The target is a bacterial DUF370 domain-containing protein.

Target sequence: MFIHIGDDHVIESEDVISIIDCELLSSSSIVEEMIFNQRKNQRVFETPDADAKAIVITKDYIYFSSLSVLTLKKRANMTSTLNKLEDFSEGTVE

Starting nanobody, numbered sequentially along the chain: EVQLVESGGGLVQPGGSLTLSCAASGSTLSNYDVAWYRQAPGKKRELVAGITRNGNPLYADSVKGRFTISRDNAKNSVYLQMNSLRAEDTAVYYCAVHGSGWGPVRHWGQGTLVTVSS

Predicted complex (target, then binder):
């Protein structure tokens, strides 16, 4: 199933590994290194105006989106079988 | 408004060294991740090195062990020490300010030319 993530980008919902708020990107050195490595490998899609609110991490690419994490999660959850997002979220709660 | 001015470019022989500087005005760099990019003739602009606002350096594979990035927040500046230079390092080098966590580039410098030639 395909979902729109803004800026004319469409991705398969099953490829989504994580959706992270851009305000949280500097809270983990592992996330910072991953983003840097994807940038050096030219696997990053930007928003046109640098007004990113969220980052969508997939298997091969990362996408900055002007849409909020809440909006993106709602679109990903429209497949009704994305209980794996709840399991991932519960696994990071403690 | 943030303005970035690169300096230190020039002509150098293979095996030589140069230090590039990026000085900011209009805002402090201490809250930003800063990177050096380069663009060789006929090629796309590529990421070379970055340093997080907390001082953690990161490098492209092609420059690891040869280049060192550093920051001096008191001078509102970032530096790129380039050692063991090769012809492939010839490019215009650009300083860039990113949002936190290597978010999108907010500001670009004008560039400084580095030429590595016998």

Every statement about binding is a prediction drawn from a modeled interface, so structures and outcomes alike are computed, not measured.

The first mutant combines D33G in CDR1, G50S in CDR2 and G101A in CDR3, and is predicted to bind worse than the starting design. D33G removes a negative charge near the target's E32, position 50 still grazes target F36, and A101 rests against target S26 and E32, which the glycine only brushed. The nanobody also shifts, gaining contacts with target R39, Q42 and E46, while its L47 leaves target F36 and K40 and its D61 loses a salt bridge to K40. These losses may outweigh the relief of charge repulsion, though no one mutation can be blamed.

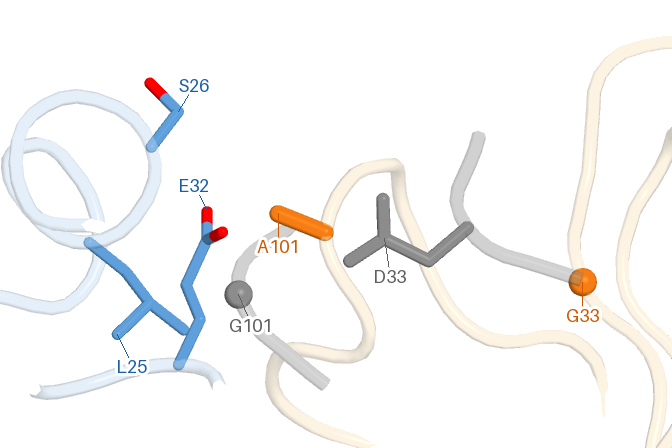
G101A and D33G are shown with target L25, S26 and E32, with old side chains in gray, new ones in orange and target residues in blue. Here and below, any dashes link polar atoms that lie close in one sampled model; the description keeps to bonds found in a majority of the models.

S100P, in CDR3, leaves predicted binding about the same. The serine lightly touches target L25 and S26, and the proline adds only a glancing contact with target C22. The loop appears to tolerate a stiffer backbone here, but the starting design is kept.

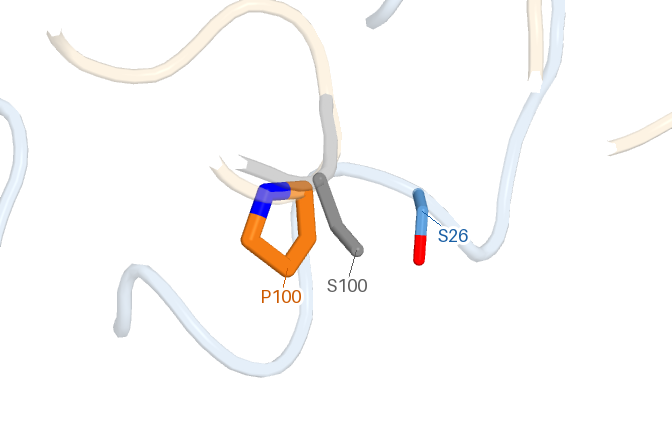
S100P is shown beside target S26.

The CDR3 mutant V105L comes out level with the starting design in the prediction. Where valine only skims target A50, leucine lies against target P48 and uses its backbone to hydrogen bond with E46 and D49. Binder A60 and P104 gain contacts with target K40 and C22, respectively, but the D61 salt bridge and the packing of P104 on target A50 are lost. Gains and losses may cancel, and the mutation is not retained.

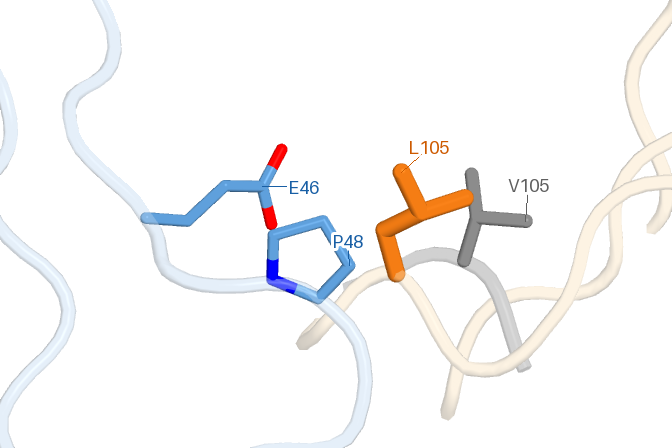
V105L is shown with target E46 and P48.

L58V, in CDR2, is predicted to bind far worse. The original leucine sits against E33 and F36 on a target helix, whereas the mutant cannot be placed reliably on the target. Valine is shorter and branches next to the backbone, so it may fail to reach this surface.

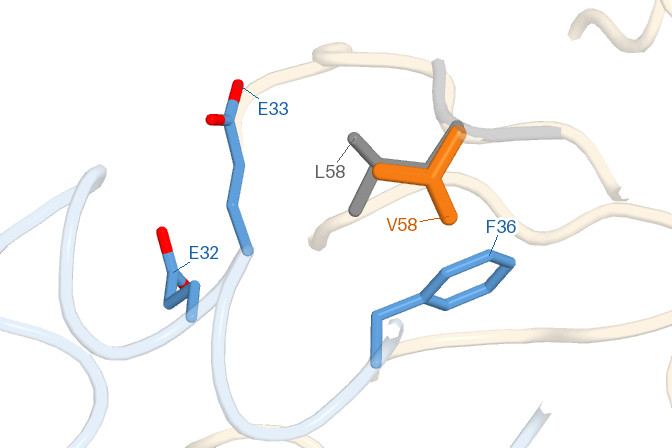
L58V is laid onto the earlier design's pose, beside target E32, E33 and F36.

L58W puts tryptophan at the same position and comes out far behind the starting design in the prediction. No dependable binding geometry emerges. With both a smaller and a larger hydrophobic residue disfavored, the surface at target E33 and F36 probably selects for shape as well as nonpolar character. L58 stays.

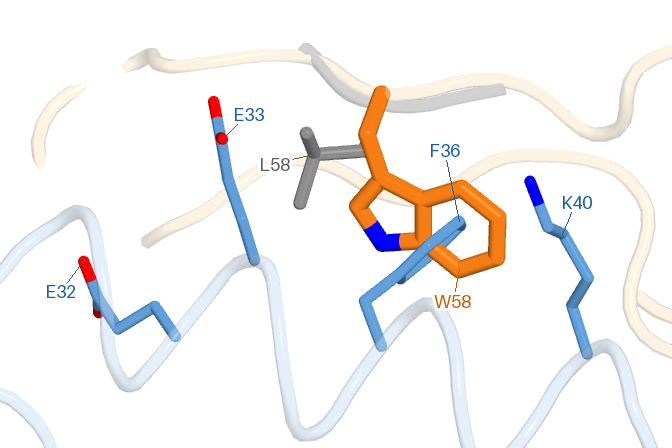
L58W is overlaid on the earlier pose, with target E32, E33, F36 and K40.

A mutant carrying N54S in CDR2 with G99D and S100P in CDR3 is predicted to bind better, and becomes the best design so far. The contacts do not explain the gain: positions 54 and 99 have no persistent target partner before or after, and position 100 still only brushes target L25 and S26. S100P alone made little difference, which suggests that the other mutations or the combination matter, perhaps through loop conformation. All three are carried forward.

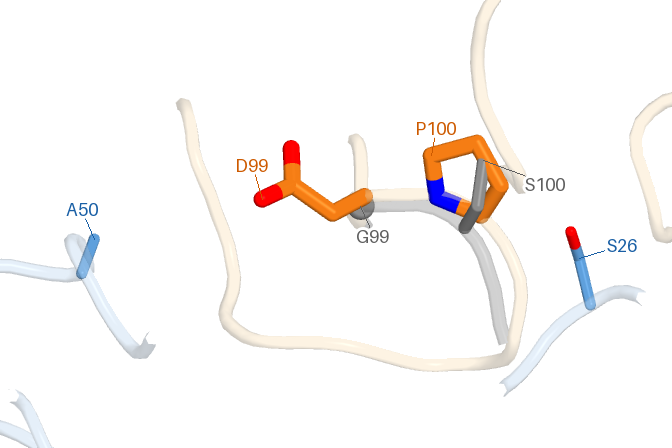
S100P and G99D are shown with target S26 and A50.

G101N, in CDR3, is predicted to bind far worse than this new design. The glycine lies just within reach of target L25, S26, E32 and I35, and with asparagine the model finds no convincing placement for the nanobody. There may be little room for a side chain, or the loop may need backbone angles that glycine adopts most easily. Either reading is compatible with the earlier mutant containing G101A.

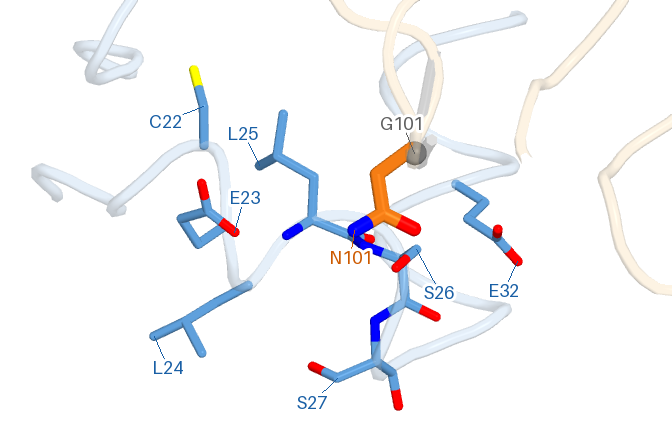
G101N is laid onto the earlier pose, among target C22, E23, L24, L25, S26, S27 and E32.

N56R in CDR2, together with G103T and V105P in CDR3, comes out ahead in the prediction. N56 had no lasting contact, but arginine reaches target S29 and forms salt bridges with E32 and E33, a good charge match for this acidic stretch of helix. T103 trades the glycine's backbone hydrogen bond to target R39 for packing against target C22 and F64, while P105 only grazes target E46 and A50. Elsewhere, binder P104 gains contact with E46, and binder R53 loses a hydrogen bond to target S26. The new charge pairing and packing plausibly contribute, but their effects cannot be separated. This mutant is now the best design so far.

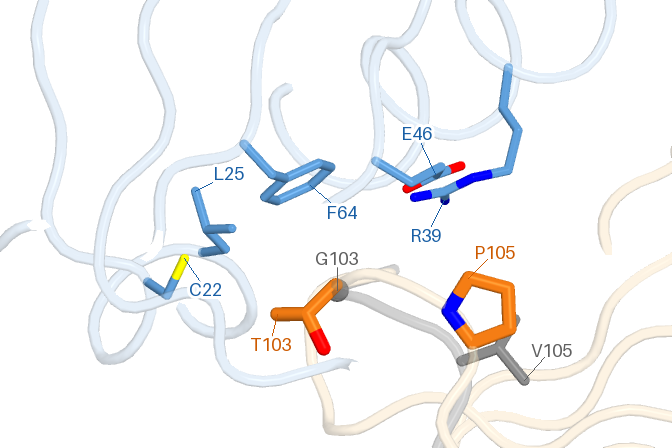
G103T and V105P are shown with target C22, L25, R39, E46 and F64.

With T103P, predicted binding is essentially unchanged. Proline settles against target L25 instead of C22 and F64. Binder R56 and H98 lose their packing on target S29 and R39, respectively, and binder R106 loses a hydrogen bond to the backbone of target A50. The contacts do not show why these losses cost so little. Threonine is kept.

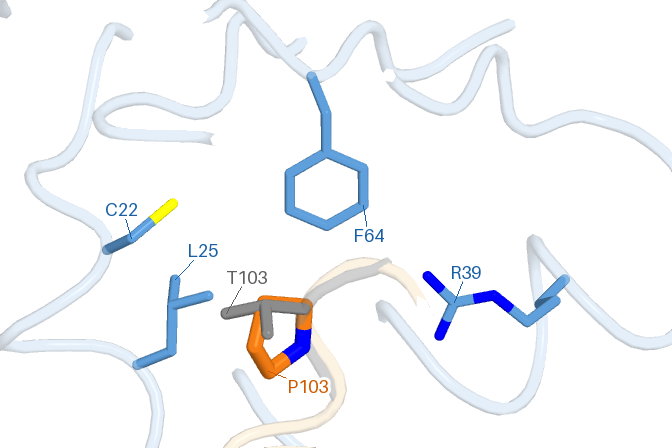
T103P is shown with target C22, L25, R39 and F64.

The CDR3 combination G101A, T103L and P104A falls far behind the best design so far in the prediction. A101 presses on target L25 and S26, and L103 keeps the contacts with target C22 and F64 while adding a backbone hydrogen bond to R39. However, A104 only skims target R39 and E46, where proline fitted against E46, A52 and F64, and the hydrogen bond from binder R106 is lost. Losing the proline's packing is a plausible cause, although replacing G101 could also contribute.

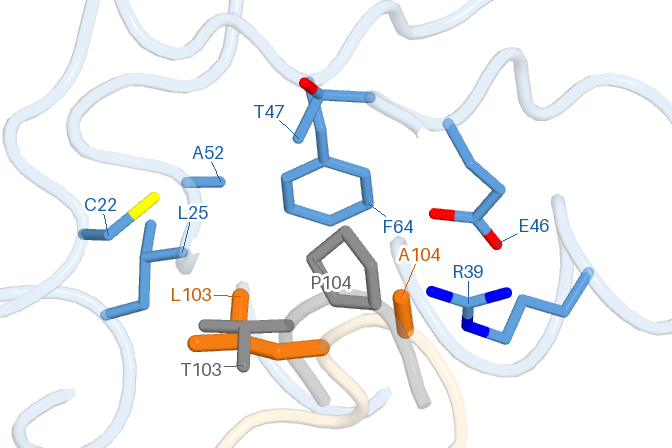
T103L and P104A are shown with target C22, L25, R39, E46, T47, A52 and F64.

Y59V in CDR2, combined with P104I and R106M in CDR3, is predicted to bind far worse. Beforehand, Y59 lightly touches target F36 and K40, P104 sits against target E46, A52 and F64, and R106 hydrogen bonds to the backbone of target A50. The mutant has no trustworthy placement, so its contacts are unknown. Isoleucine lacks proline's backbone constraint and methionine lacks arginine's side-chain hydrogen bond donors, but none of the mutations is tested alone.

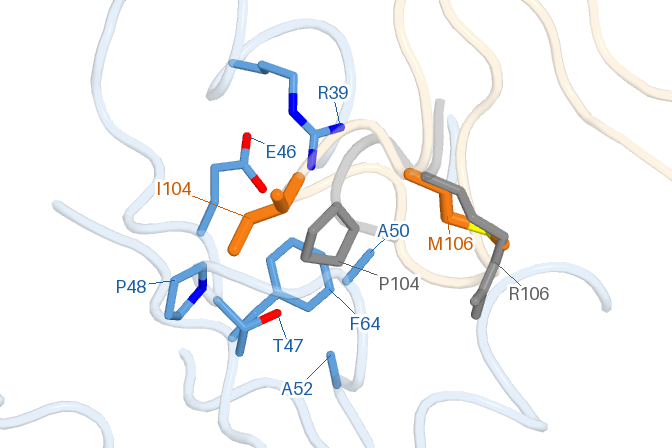
P104I and R106M are overlaid on the earlier pose, with target R39, E46, T47, P48, A50, A52 and F64.

The mutant with T103F, P104M and R106I comes out far behind in the prediction. It replaces the CDR3 residues that meet target C22, E46, A50, A52 and F64, and its position on the target becomes uncertain. All the new side chains are hydrophobic, which suggests that nonpolar bulk cannot substitute for the fit of this loop.

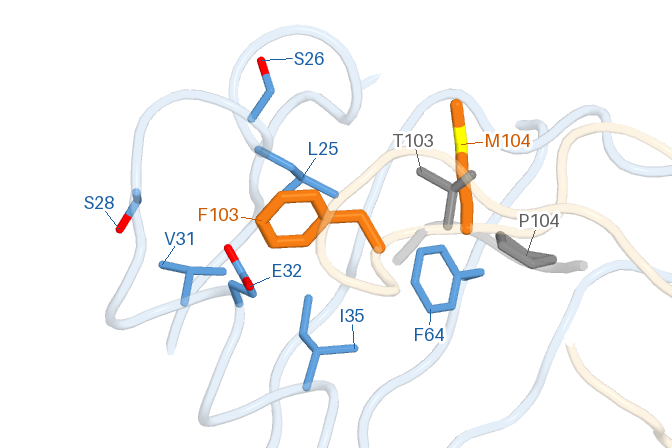
T103F and P104M are shown with target L25, S26, S28, V31, E32, I35 and F64.

P104V on its own is predicted to bind far worse than the best design so far. Valine keeps contact with target F64 and reaches C22, but gives up E46 and A52. The nanobody shifts as well: its Y37 engages target R39 and E46, its K44 hydrogen bonds to the backbone of target Q42, and its L47 comes away from target F36 and K40. This mutant isolates position 104 and suggests that the proline ring helps set both the loop's shape and the nanobody's orientation.

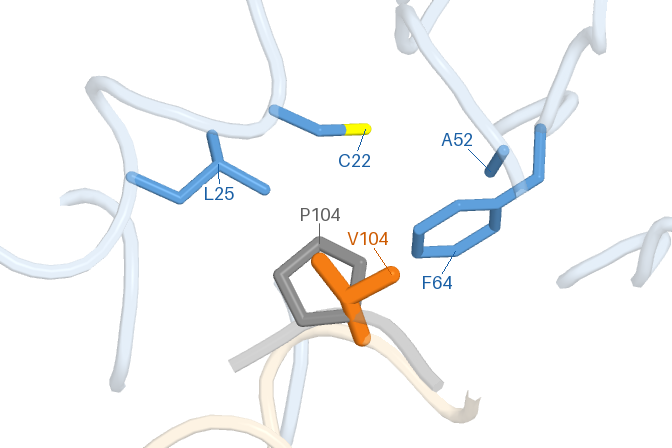
P104V is shown with the old binder laid onto the new pose, beside target C22, L25, A52 and F64.

P100R, in CDR3, comes out behind in the prediction. Proline makes only faint contact with target C22 and S26, whereas arginine lies against S26 and forms a salt bridge with target E23, so the contacts do not account for the result. Ordering a long, flexible side chain here may cost more than the salt bridge returns, a burden that neither serine nor proline carries. P100 remains.

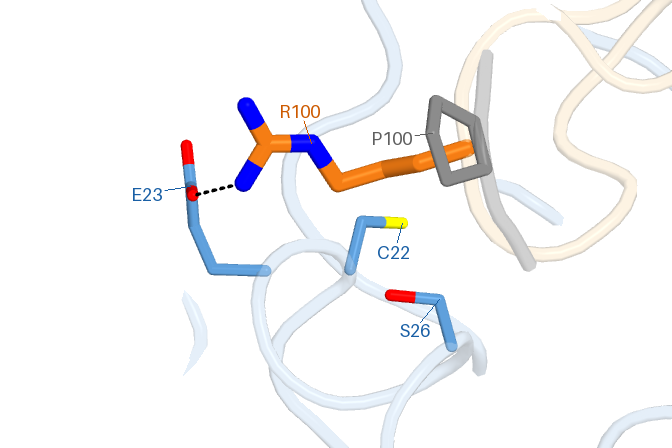
P100R is shown with target C22, E23 and S26.

T103R is predicted to bind better and becomes the best design so far. Arginine gives up the threonine's packing on target F64, keeps that on C22 and adds a salt bridge with E23. Further along the loop, P104 gains packing on target A50 and P105 on target E46, while R106 forms a salt bridge with target D51. Arginine probably suits this site because its aliphatic stem can pack, as threonine and proline do, while its charged tip reaches the acid. The contrast with P100R suggests that the value of pairing with E23 depends on which position supplies the charge.

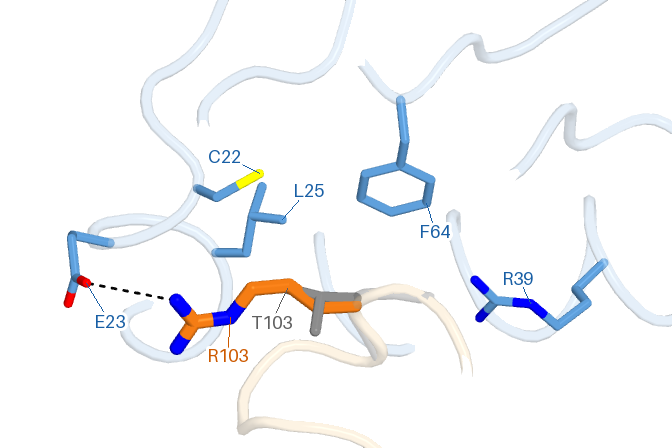
T103R is shown with target C22, E23, L25, R39 and F64.

T52Y in CDR2, with P104W and P105M in CDR3, comes out far behind in the prediction. In the best design so far, T52 just grazes target E32, P104 nestles against target E46, A50, A52 and F64, and P105 also meets E46. The mutant yields no reliable complex. Larger side chains may crowd the interface, and removing both prolines may loosen the loop. The result agrees with P104V, although the individual contributions are unresolved.

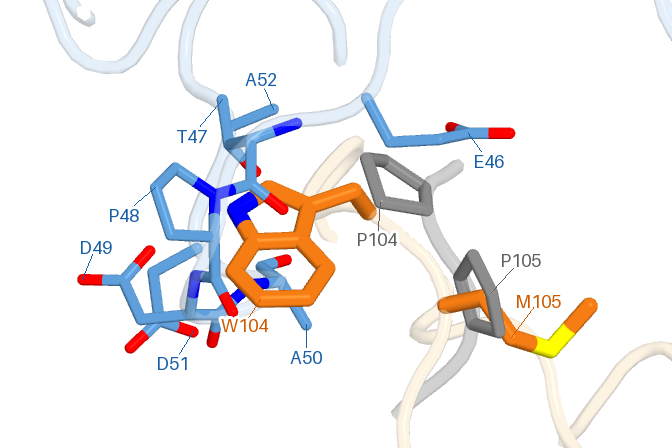
P104W and P105M are laid onto the earlier pose, with target E46, T47, P48, D49, A50, D51 and A52.

The best design overall is the T103R mutant, which is predicted to bind far better than the starting nanobody. Relative to the start, it carries N54S, N56R, G99D, S100P, G103R and V105P, and its interface is modeled with confidence.

Final sequence: EVQLVESGGGLVQPGGSLTLSCAASGSTLSNYDVAWYRQAPGKKRELVAGITRSGRPLYADSVKGRFTISRDNAKNSVYLQMNSLRAEDTAVYYCAVHDPGWRPPRHWGQGTLVTVSS

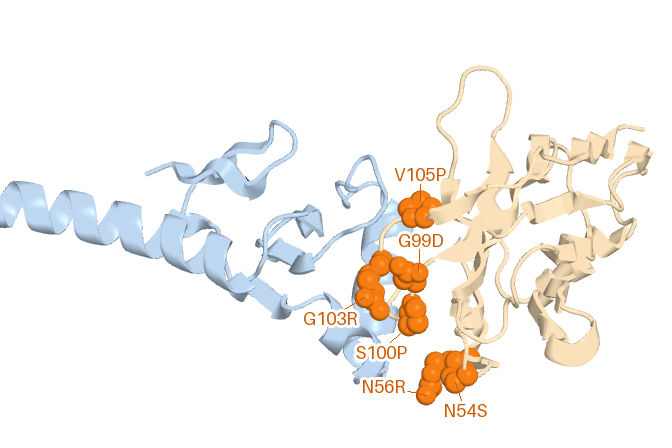
The final complex is shown with the target in pale blue, the binder in pale orange and the side chains that differ from the start as orange spheres.

Against this target, the predictions favor close packing on two surfaces, supported by complementary charges. On the target helix spanning E32 to K40, binder L58 covers E33 and F36, and leucine is strongly preferred there to valine or tryptophan. Binder W102 lies against target E32, I35 and F36, framework L47 against target F36, R39 and K40, and binder H98 against R39, while framework D61 pairs with K40. These four binder residues are never mutated, so their importance is inferred from contacts alone. On the second surface, formed by target E46, A50, A52 and F64, the predictions favor proline at binder position 104, with P105 packing alongside.

Arginine is favored at binder position 103, where it reaches target C22 and E23, and binder R106 complements target D51. Binder R56 arrives as part of a favorable combination and still meets target S29, although its earlier salt bridges are not evident in the final model. Glycine is the preferred residue at binder position 101. The predictions argue against replacing P104, resizing L58, adding a side chain at 101 or exchanging several CDR3 contact residues for hydrophobic bulk. Both mutants that shift the nanobody and pull its L47 off target F36 and K40 are predicted to bind worse despite their new contacts, so added contacts appear most useful when the existing fit is preserved.